Mutations in a nanobody against a ribosomal protein acetyltransferase

The surface this nanobody covers combines helices, strands and loops, with acidic and polar side chains lying among hydrophobic ones. It belongs to [ribosomal protein bS18]-alanine N-acetyltransferase from Rhodospirillales. All structures and binding effects here come from computation, not measurement.

Target sequence: MSDLPEVTFCGIEHVDLLAEMHSRSFAVSAWNAKDFLGLLIQKTNKGFIYCKNGHPVGFIIWQEVAGEAEILTFCVDPGSRGQGYSKKIISLLFEHLNQASVYKMFLEVSEDNMIALSLYRTMGFEEVARRSKYYHRPDGLSVDAVIMSVDI

Starting nanobody: QVQLQESGGGLVQAGGSLRLSCTTSGFTSSGATLSWFRQAPGEEREFVGAIIWSDGSTTYADSVKGRFTISRDNAKNTFYLQMNSLKTEDTAVYYCAARVSMGFLSDRPLFYNYWGQGTQVTVSS

Folding the sequences together gives this model.
Amino acid sequence: MSDLPEVTFCGIEHVDLLAEMHSRSFAVSAWNAKDFLGLLIQKTNKGFIYCKNGHPVGFIIWQEVAGEAEILTFCVDPGSRGQGYSKKIISLLFEHLNQASVYKMFLEVSEDNMIALSLYRTMGFEEVARRSKYYHRPDGLSVDAVIMSVDI
Amino acid sequence: QVQLQESGGGLVQAGGSLRLSCTTSGFTSSGATLSWFRQAPGEEREFVGAIIWSDGSTTYADSVKGRFTISRDNAKNTFYLQMNSLKTEDTAVYYCAARVSMGFLSDRPLFYNYWGQGTQVTVSS
């Protein structure tokens, strides 16, 4: 892993690394290697690992179909946060999508995730829909979903 | 290989109820979002509602909120659409669909990897 290119596109050989990185960001909500295998065998699903000095910093996985895309998961390693890597990773994704003739990207984010909302607005995402009490958790809580998009 | 199969469609009078089933196979539950879509003649597929398999969170289109309920039976690898207070506008072919998205829901049919063949629901006045 120490020799990974700065932008390393994900393959099934990366599922253990992705699971390890995800576990550092999401603890009890983390996906395991089998989950990432299930994601990456789908032909529409793509991802890359962003590396500095040969070491993984973060990764992003998205779905890409018929000129449109949607972010599926995105994380920066906790030890690397606060250095602009989230913006860099999203910028690199925009470059890839532009080259792939993707014209529009979507994401969904909970209304109470103010850090992610601020980041996405900075990157040019705009709210295109909001669904009141969209998620109905088993514990009885309901959370609005904010649907954002950006033209590529 | 992932397969989805709908059942339970039929003819029902307005104000009545109907329950659709979607049986899944070859699919890992932790990575799935499962959804119902419907399509009336001459229209595009319309999102009805979804469930995130791992935590049971549900969502519904505004047109069906309060009338339709999605539930699951993990032991049978099956999820359900309970449709109450049916209206003639609910007449459509109903499809179940699956997305490998790790908990992200989408109301866009384009992003769903697997589809059933559909089951007809007809609501008479």
């Amino acid at each position: 892993m120490s020799d990974l290119p700065e932008v390393t596109f994900c393959g099934i050989e990366h599922v253990d690394l992705l699971a390890e990185m995800h576990s550092r960001s999401f603890a009890v909500s983390a996906w395991n290697a089998k989950d990432f295998l299930g994601l990456l065998i789908q032909k529409t699903n793509k991802g890359f690992i962003y590396c500095k000095n040969g070491h993984p910093v973060g990764f992003i996985i998205w779905q890409e179909v018929a000129g449109e895309a949607e972010i599926l998961t995105f994380c920066v390693d906790p030890g690397s946060r606060g250095q602009g890597y989230s913006k860099k990773i999203i910028s690199l994704l925009f470059e890839h999508l532009n080259q792939a003739s993707v014209y529009k990207m979507f994401l969904e984010v909970s209304e109470d995730n103010m850090i992610a909302l601020s980041l996405y607005r900075t990157m040019g995402f705009e709210e295109v829909a909001r669904r009141s009490k969209y998620y109905h958790r088993p514990d009885g809580l309901s959370v609005d979903a904010v649907i954002m998009s950006v033209d590529i | 290989q992932v397969q989805l199969q709908e059942s339970g469609g039929g003819l029902v009078q307005a104000g009545g109820s109907l329950r659709l089933s979607c049986t899944t196979s070859g699919f890992t539950s932790s990575g799935a979002t499962l959804s119902w879509f419907r399509q009336a003649p001459g229209e595009e597929r319309e999102f009805v509602g979804a469930i995130i398999w791992s935590d049971g969170s549900t969502t519904y289109a505004d047109s069906v909120k309060g009338r339709f309920t999605i539930s699951r039976d993990n032991a049978k690898n099956t999820f359900y659409l309970q449709m109450n207070s049916l209206k003639t506008e609910d007449t459509a072919v109903y499809y179940c669909a699956a997305r490998v998205s790790m908990g992200f829901l989408s109301d866009r049919p384009l992003f769903y990897n697997y589809w059933g063949q559909g089951t007809q629901v007809t609501v008479s006045s």

Numbering is sequential along each chain and follows no antibody scheme. Each variant mutates the running best, initially the starting nanobody, and replaces it only if predicted to bind better.

Does the nanobody bind better with Arg99 to Gln and Tyr114 to Asn?

Prediction: No, far worse. In CDR3, the third binding loop, Arg99 forms a salt bridge with target Glu70 and a hydrogen bond with target Gln63, while Tyr114 packs against and hydrogen-bonds to target Gln42. The variant has no reliable pose, but losing the charge, the ring or both is plausibly costly.

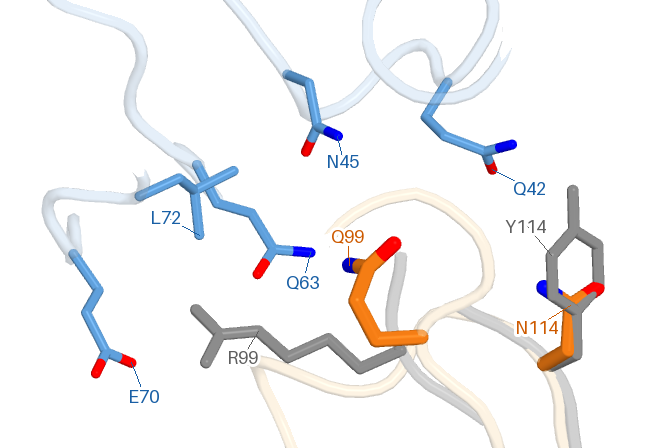
Arg99 to Gln and Tyr114 to Asn, with old side chains gray, new ones orange, and target residues, including Gln42, Gln63 and Glu70, blue. Dashes in these pictures mark polar contacts in a single prediction; some don't hold up in repeat predictions, and the text doesn't count them.

Is it correct that Gly31 to Gln with Arg108 to Gln outperforms the running best?

Prediction: Incorrect; it underperforms. Gly31 in CDR1 has no steady contact, whereas Arg108 in CDR3 pairs with target Glu68 and rests against target Phe106. The new contacts are uncertain, but neutral glutamine cannot preserve that salt bridge.

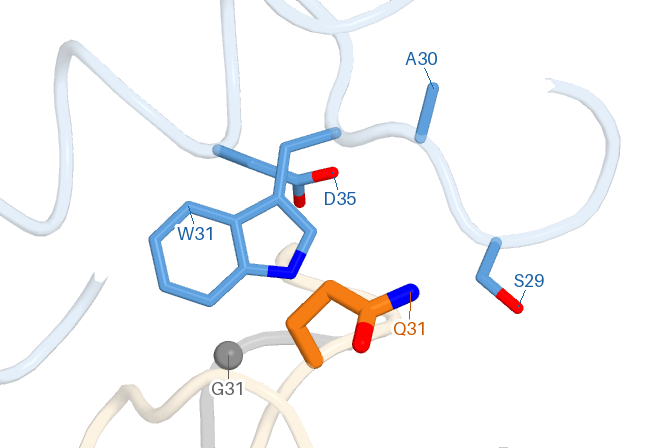
Gly31 to Gln, with target Trp31 and Asp35.

How would Val100 to Ser and Tyr114 to Ser change engagement with the target?

Prediction: They weaken it. Val100 in CDR3 lies against target Leu39 and Gln42, and Tyr114 also meets that glutamine. Small, polar serines probably cover this patch poorly, though the variant cannot be placed confidently.

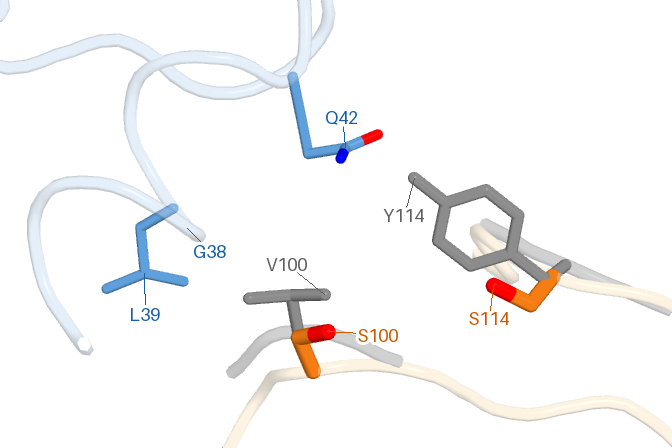
Val100 to Ser and Tyr114 to Ser, with target Leu39 and Gln42.

If Ser101 to Asp and Met102 to Leu were adopted, would they be worth keeping?

Prediction: No, binding declines sharply. In CDR3, Ser101 grazes target Trp31, Leu39 and Leu72, while Met102 nestles against target Trp31, Asp35 and Leu39. No dependable pose emerges. A charge may suit these hydrophobic surroundings badly, or branched leucine may fit less well than flexible methionine.

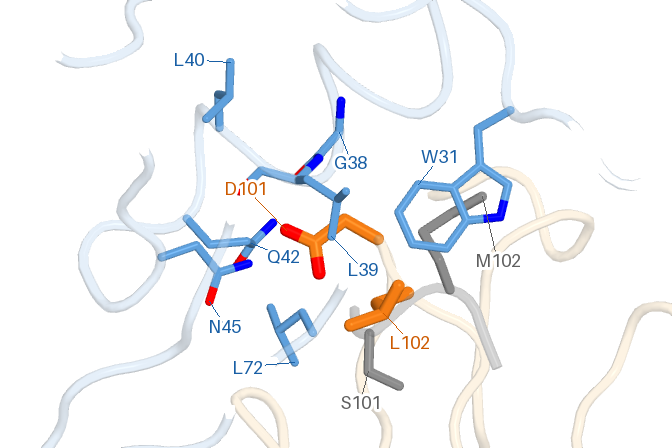
Ser101 to Asp and Met102 to Leu, with target Trp31, Leu39 and Leu72.

Does the nanobody bind better with Ser30 to Thr and Ser101 to Phe?

Prediction: No, much worse. Ser30 in CDR1 hydrogen-bonds to target Asp35, and Ser101 only brushes the surface. Both replacements add bulk, so crowding is possible, although the new arrangement is unresolved.

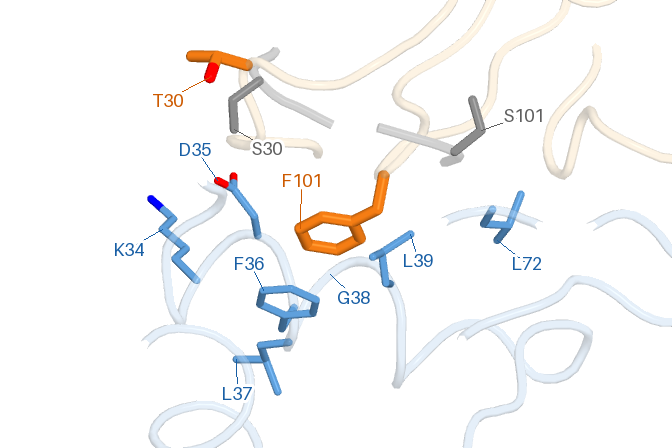
Ser30 to Thr and Ser101 to Phe, with target Asp35, Leu39 and Leu72.

Is it correct that Arg99 to His with Leu110 to Tyr outperforms the running best?

Prediction: Incorrect; it falls far short. Histidine, shorter and mostly neutral, is unlikely to reproduce Arg99's bridge to target Glu70. Tyrosine may also fit poorly where Leu110 of CDR3 meets target Ala66 and Glu68. There is no trustworthy pose to check either idea.

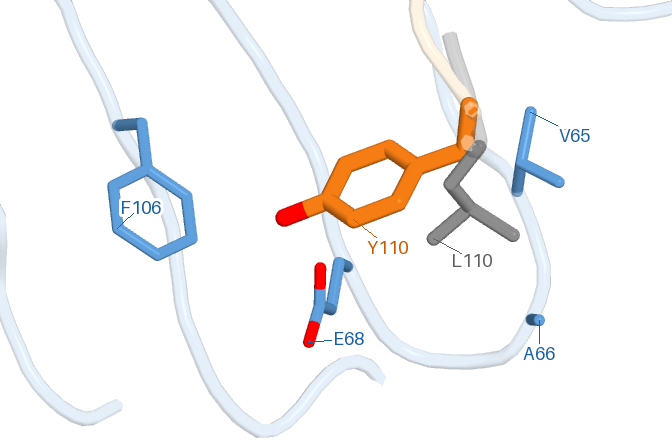
Leu110 to Tyr, with target Ala66 and Glu68.

How would Thr58 to Gln and Met102 to Asn change engagement?

Prediction: They weaken it. Thr58 in CDR2 has no lasting contact, while Met102 covers target Trp31, Asp35 and Leu39. The variant's placement is unclear, but short, polar asparagine probably sacrifices hydrophobic packing.

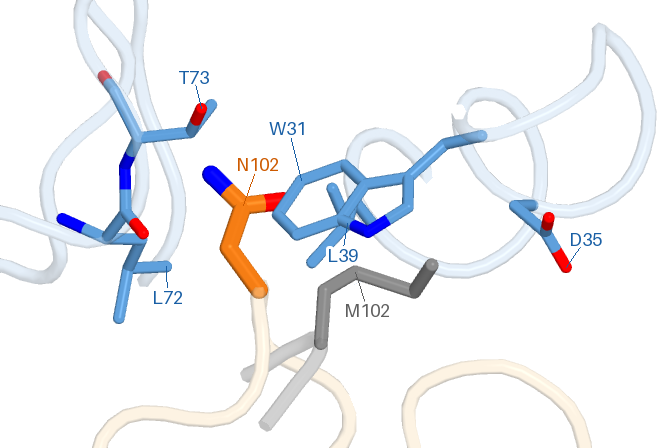
Met102 to Asn, with target Trp31, Asp35 and Leu39.

Would Arg108 to Thr and Phe111 to Asn be worth keeping?

Prediction: No, binding declines steeply. Phe111 in CDR3 lies across target Gln63, Glu68, Ala69 and Glu70, its backbone hydrogen-bonding to that glutamine. Removing both its ring and Arg108's charge likely loosens the hold on these strands, and the variant finds no convincing pose.

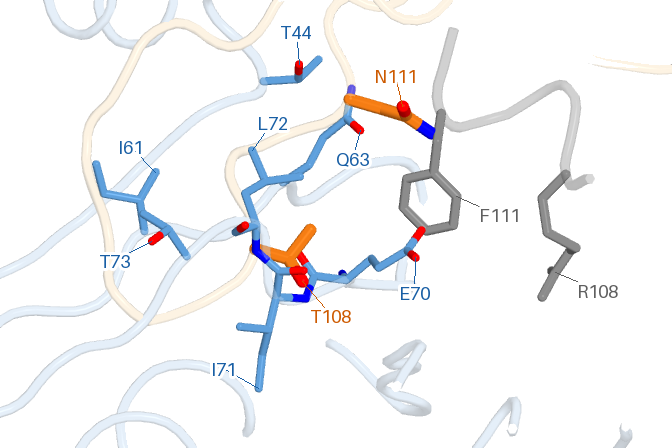
Arg108 to Thr and Phe111 to Asn, with target Gln63 and Glu70.

Does the nanobody bind better with Thr59 to Tyr and Val100 to Asp?

Prediction: No, worse. Thr59 in CDR2 rests on target Tyr134, and Val100 on target Leu39 and Gln42. With the new contacts unknown, either the larger ring or a charge beside leucine could be responsible.

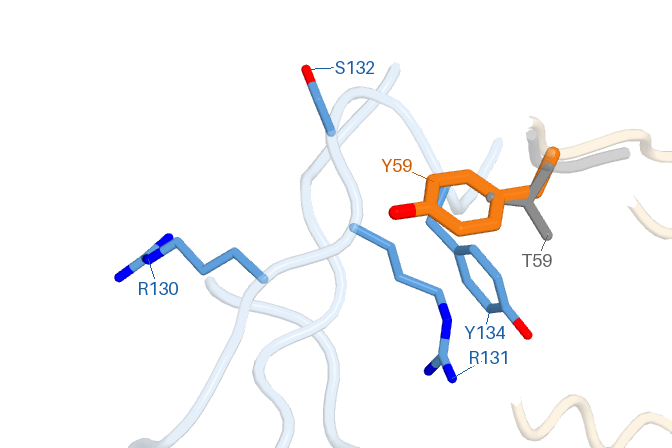
Thr59 to Tyr, with target Arg131 and Tyr134.

Is it correct that Thr58 to Gln with Leu110 to Tyr outperforms the running best?

Prediction: Incorrect; it underperforms. Of the two original residues, only Leu110 makes steady contact, with target Ala66 and Glu68. Tyrosine may be too bulky there, but the pose is uncertain and neither mutation is tested alone.

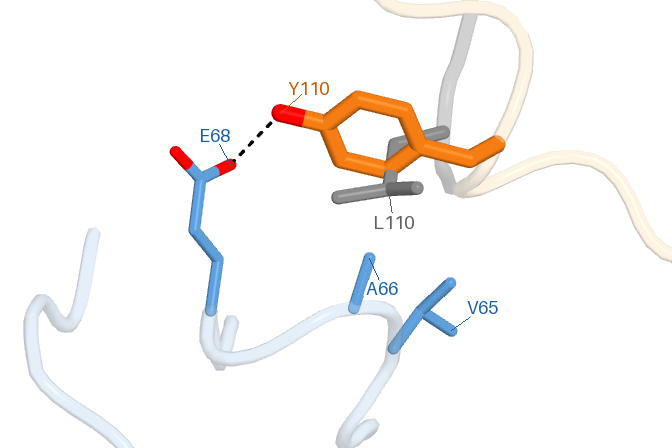
Leu110 to Tyr, with target Val65, Ala66 and Glu68.

How would Gly31 to Leu and Phe104 to Trp change engagement?

Prediction: They strengthen it greatly, and this variant becomes the running best. The pose shifts, and Leu31 covers target Trp31, Asp35 and Leu39, which binder Met102 vacates. In CDR3, where Phe104 meets target Leu72, Trp104 instead reaches target Phe106, Ala129, Arg131 and Ile147, with backbone hydrogen bonds to target Glu70 and Arg131. Binder Ser101 now touches target Leu72, and binder Ser29 hydrogen-bonds to target Asp35. Broader hydrophobic burial is a likely reason, though the two mutations' contributions cannot be separated.

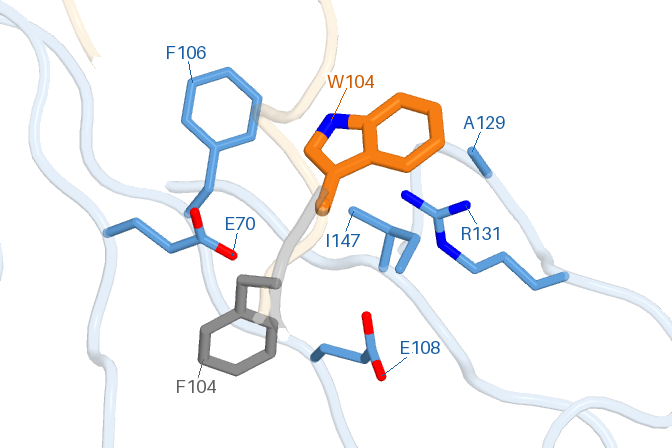
Phe104 to Trp, with target Phe106, Ala129, Arg131 and Ile147.

Would Thr59 to Tyr and Leu105 to Val be worth keeping?

Prediction: No, binding declines sharply. Tyr59 packs against target Arg131 and Tyr134, where threonine only skims the arginine. However, Leu105 in CDR3 contacts target Glu70 and Phe106 and makes a backbone hydrogen bond to the glutamate, while Val105 offers only a backbone bond to target Arg131. Binder Trp104 also loses its bond to target Glu70, suggesting that the loop is displaced.

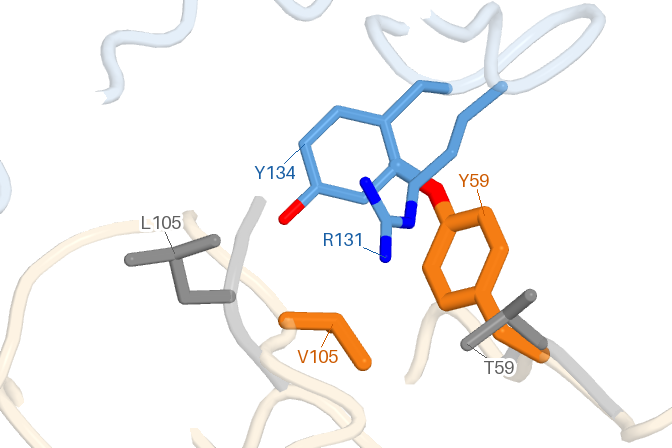
Thr59 to Tyr and Leu105 to Val, with target Arg131 and Tyr134.

Does the nanobody bind better with Trp53 to Arg and Ser106 to Thr?

Prediction: Yes, better, and both carry forward. Before and after, position 53 in CDR2 has no steady contact and position 106 in CDR3 merely grazes target Arg131. Binder Ser29 gains packing, and Ser30 hydrogen bonds, with target Asp35, but contacts at the mutated sites do not explain the improvement.

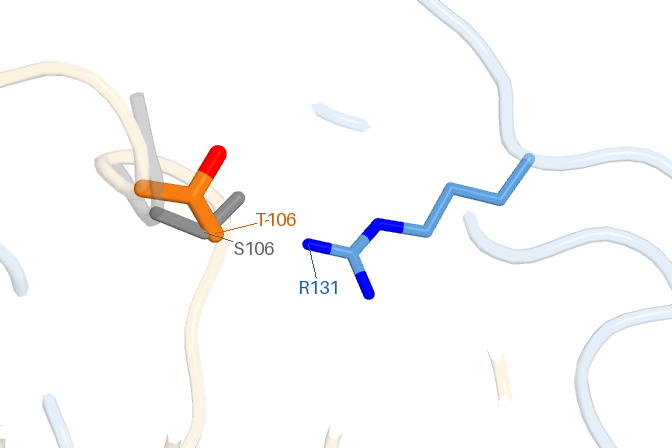
Ser106 to Thr, with target Arg131.

Is it correct that Asp55 to Met with Leu105 to Phe outperforms the running best?

Prediction: Incorrect; it underperforms. Met55 in CDR2 settles against target Tyr134, which aspartate hardly reaches, and Phe105 retains leucine's contacts with target Glu70 and Phe106. The contacts leave this decline unexplained.

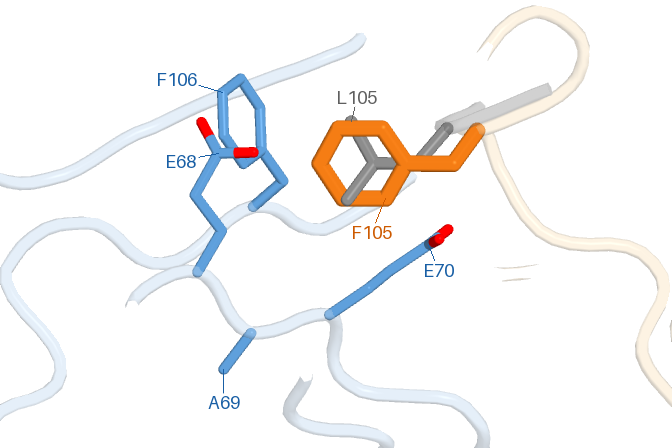
Leu105 to Phe, with target Glu70 and Phe106.

How would Ser29 to Gly and Ala32 to Tyr change engagement?

Prediction: They strengthen it, and both are kept. Gly29 gives up serine's hydrogen bond and packing with target Asp35, and neither residue at position 32 makes steady contact. Binder Thr28, however, now lies against target Lys34, Leu37 and Gly38. CDR1 may be reshaping along this helix, outweighing lost contacts of binder Val100 and Leu110 with target Gly38 and Val65, respectively.

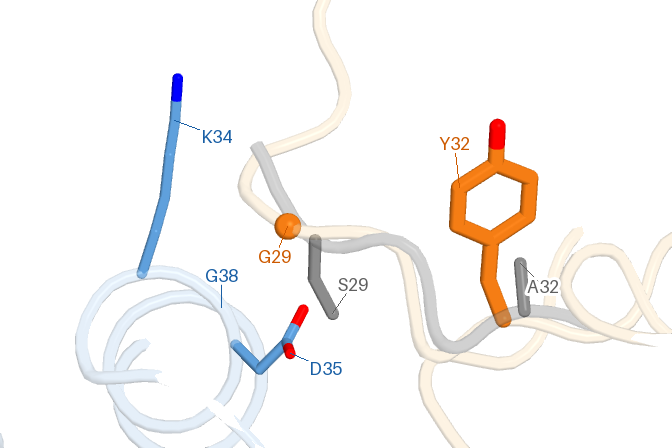
Ser29 to Gly and Ala32 to Tyr, with target Lys34, Asp35 and Gly38.

The best design overall carries Ser29 to Gly, Gly31 to Leu, Ala32 to Tyr, Trp53 to Arg, Phe104 to Trp and Ser106 to Thr. It has a confidently modelled interface and is predicted to bind far better than the start.

Final sequence: QVQLQESGGGLVQAGGSLRLSCTTSGFTGSLYTLSWFRQAPGEEREFVGAIIRSDGSTTYADSVKGRFTISRDNAKNTFYLQMNSLKTEDTAVYYCAARVSMGWLTDRPLFYNYWGQGTQVTVSS

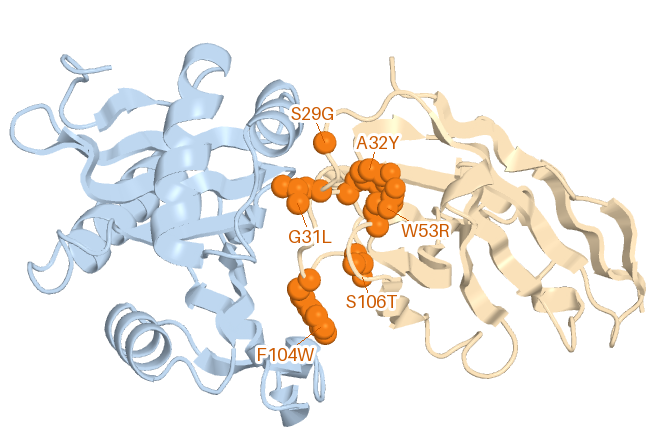
The final complex, with the target pale blue, the binder pale orange and side chains that differ from the start as orange spheres.

Against this target, the predictions favor a binder whose CDR1 follows the helix, with Thr28 packing, Ser30 hydrogen-bonding to target Asp35, and hydrophobic Leu31 covering target Trp31 and Leu39. In CDR3 they favor a large aromatic at 104 and leucine at 105, both bonded through their backbones to target Glu70. They also favor retaining arginines at 99 and 108 opposite target Glu70 and Glu68, nonpolar residues at 100 and 102, a small serine at 101, and aromatic rings at 111 and 114.

The predictions disfavor variants that remove those charges, put small polar residues at packing positions, add bulk or charge at 101, or place tyrosine at 59 or 110. Because the mutations come in pairs, each single-position preference remains an inference.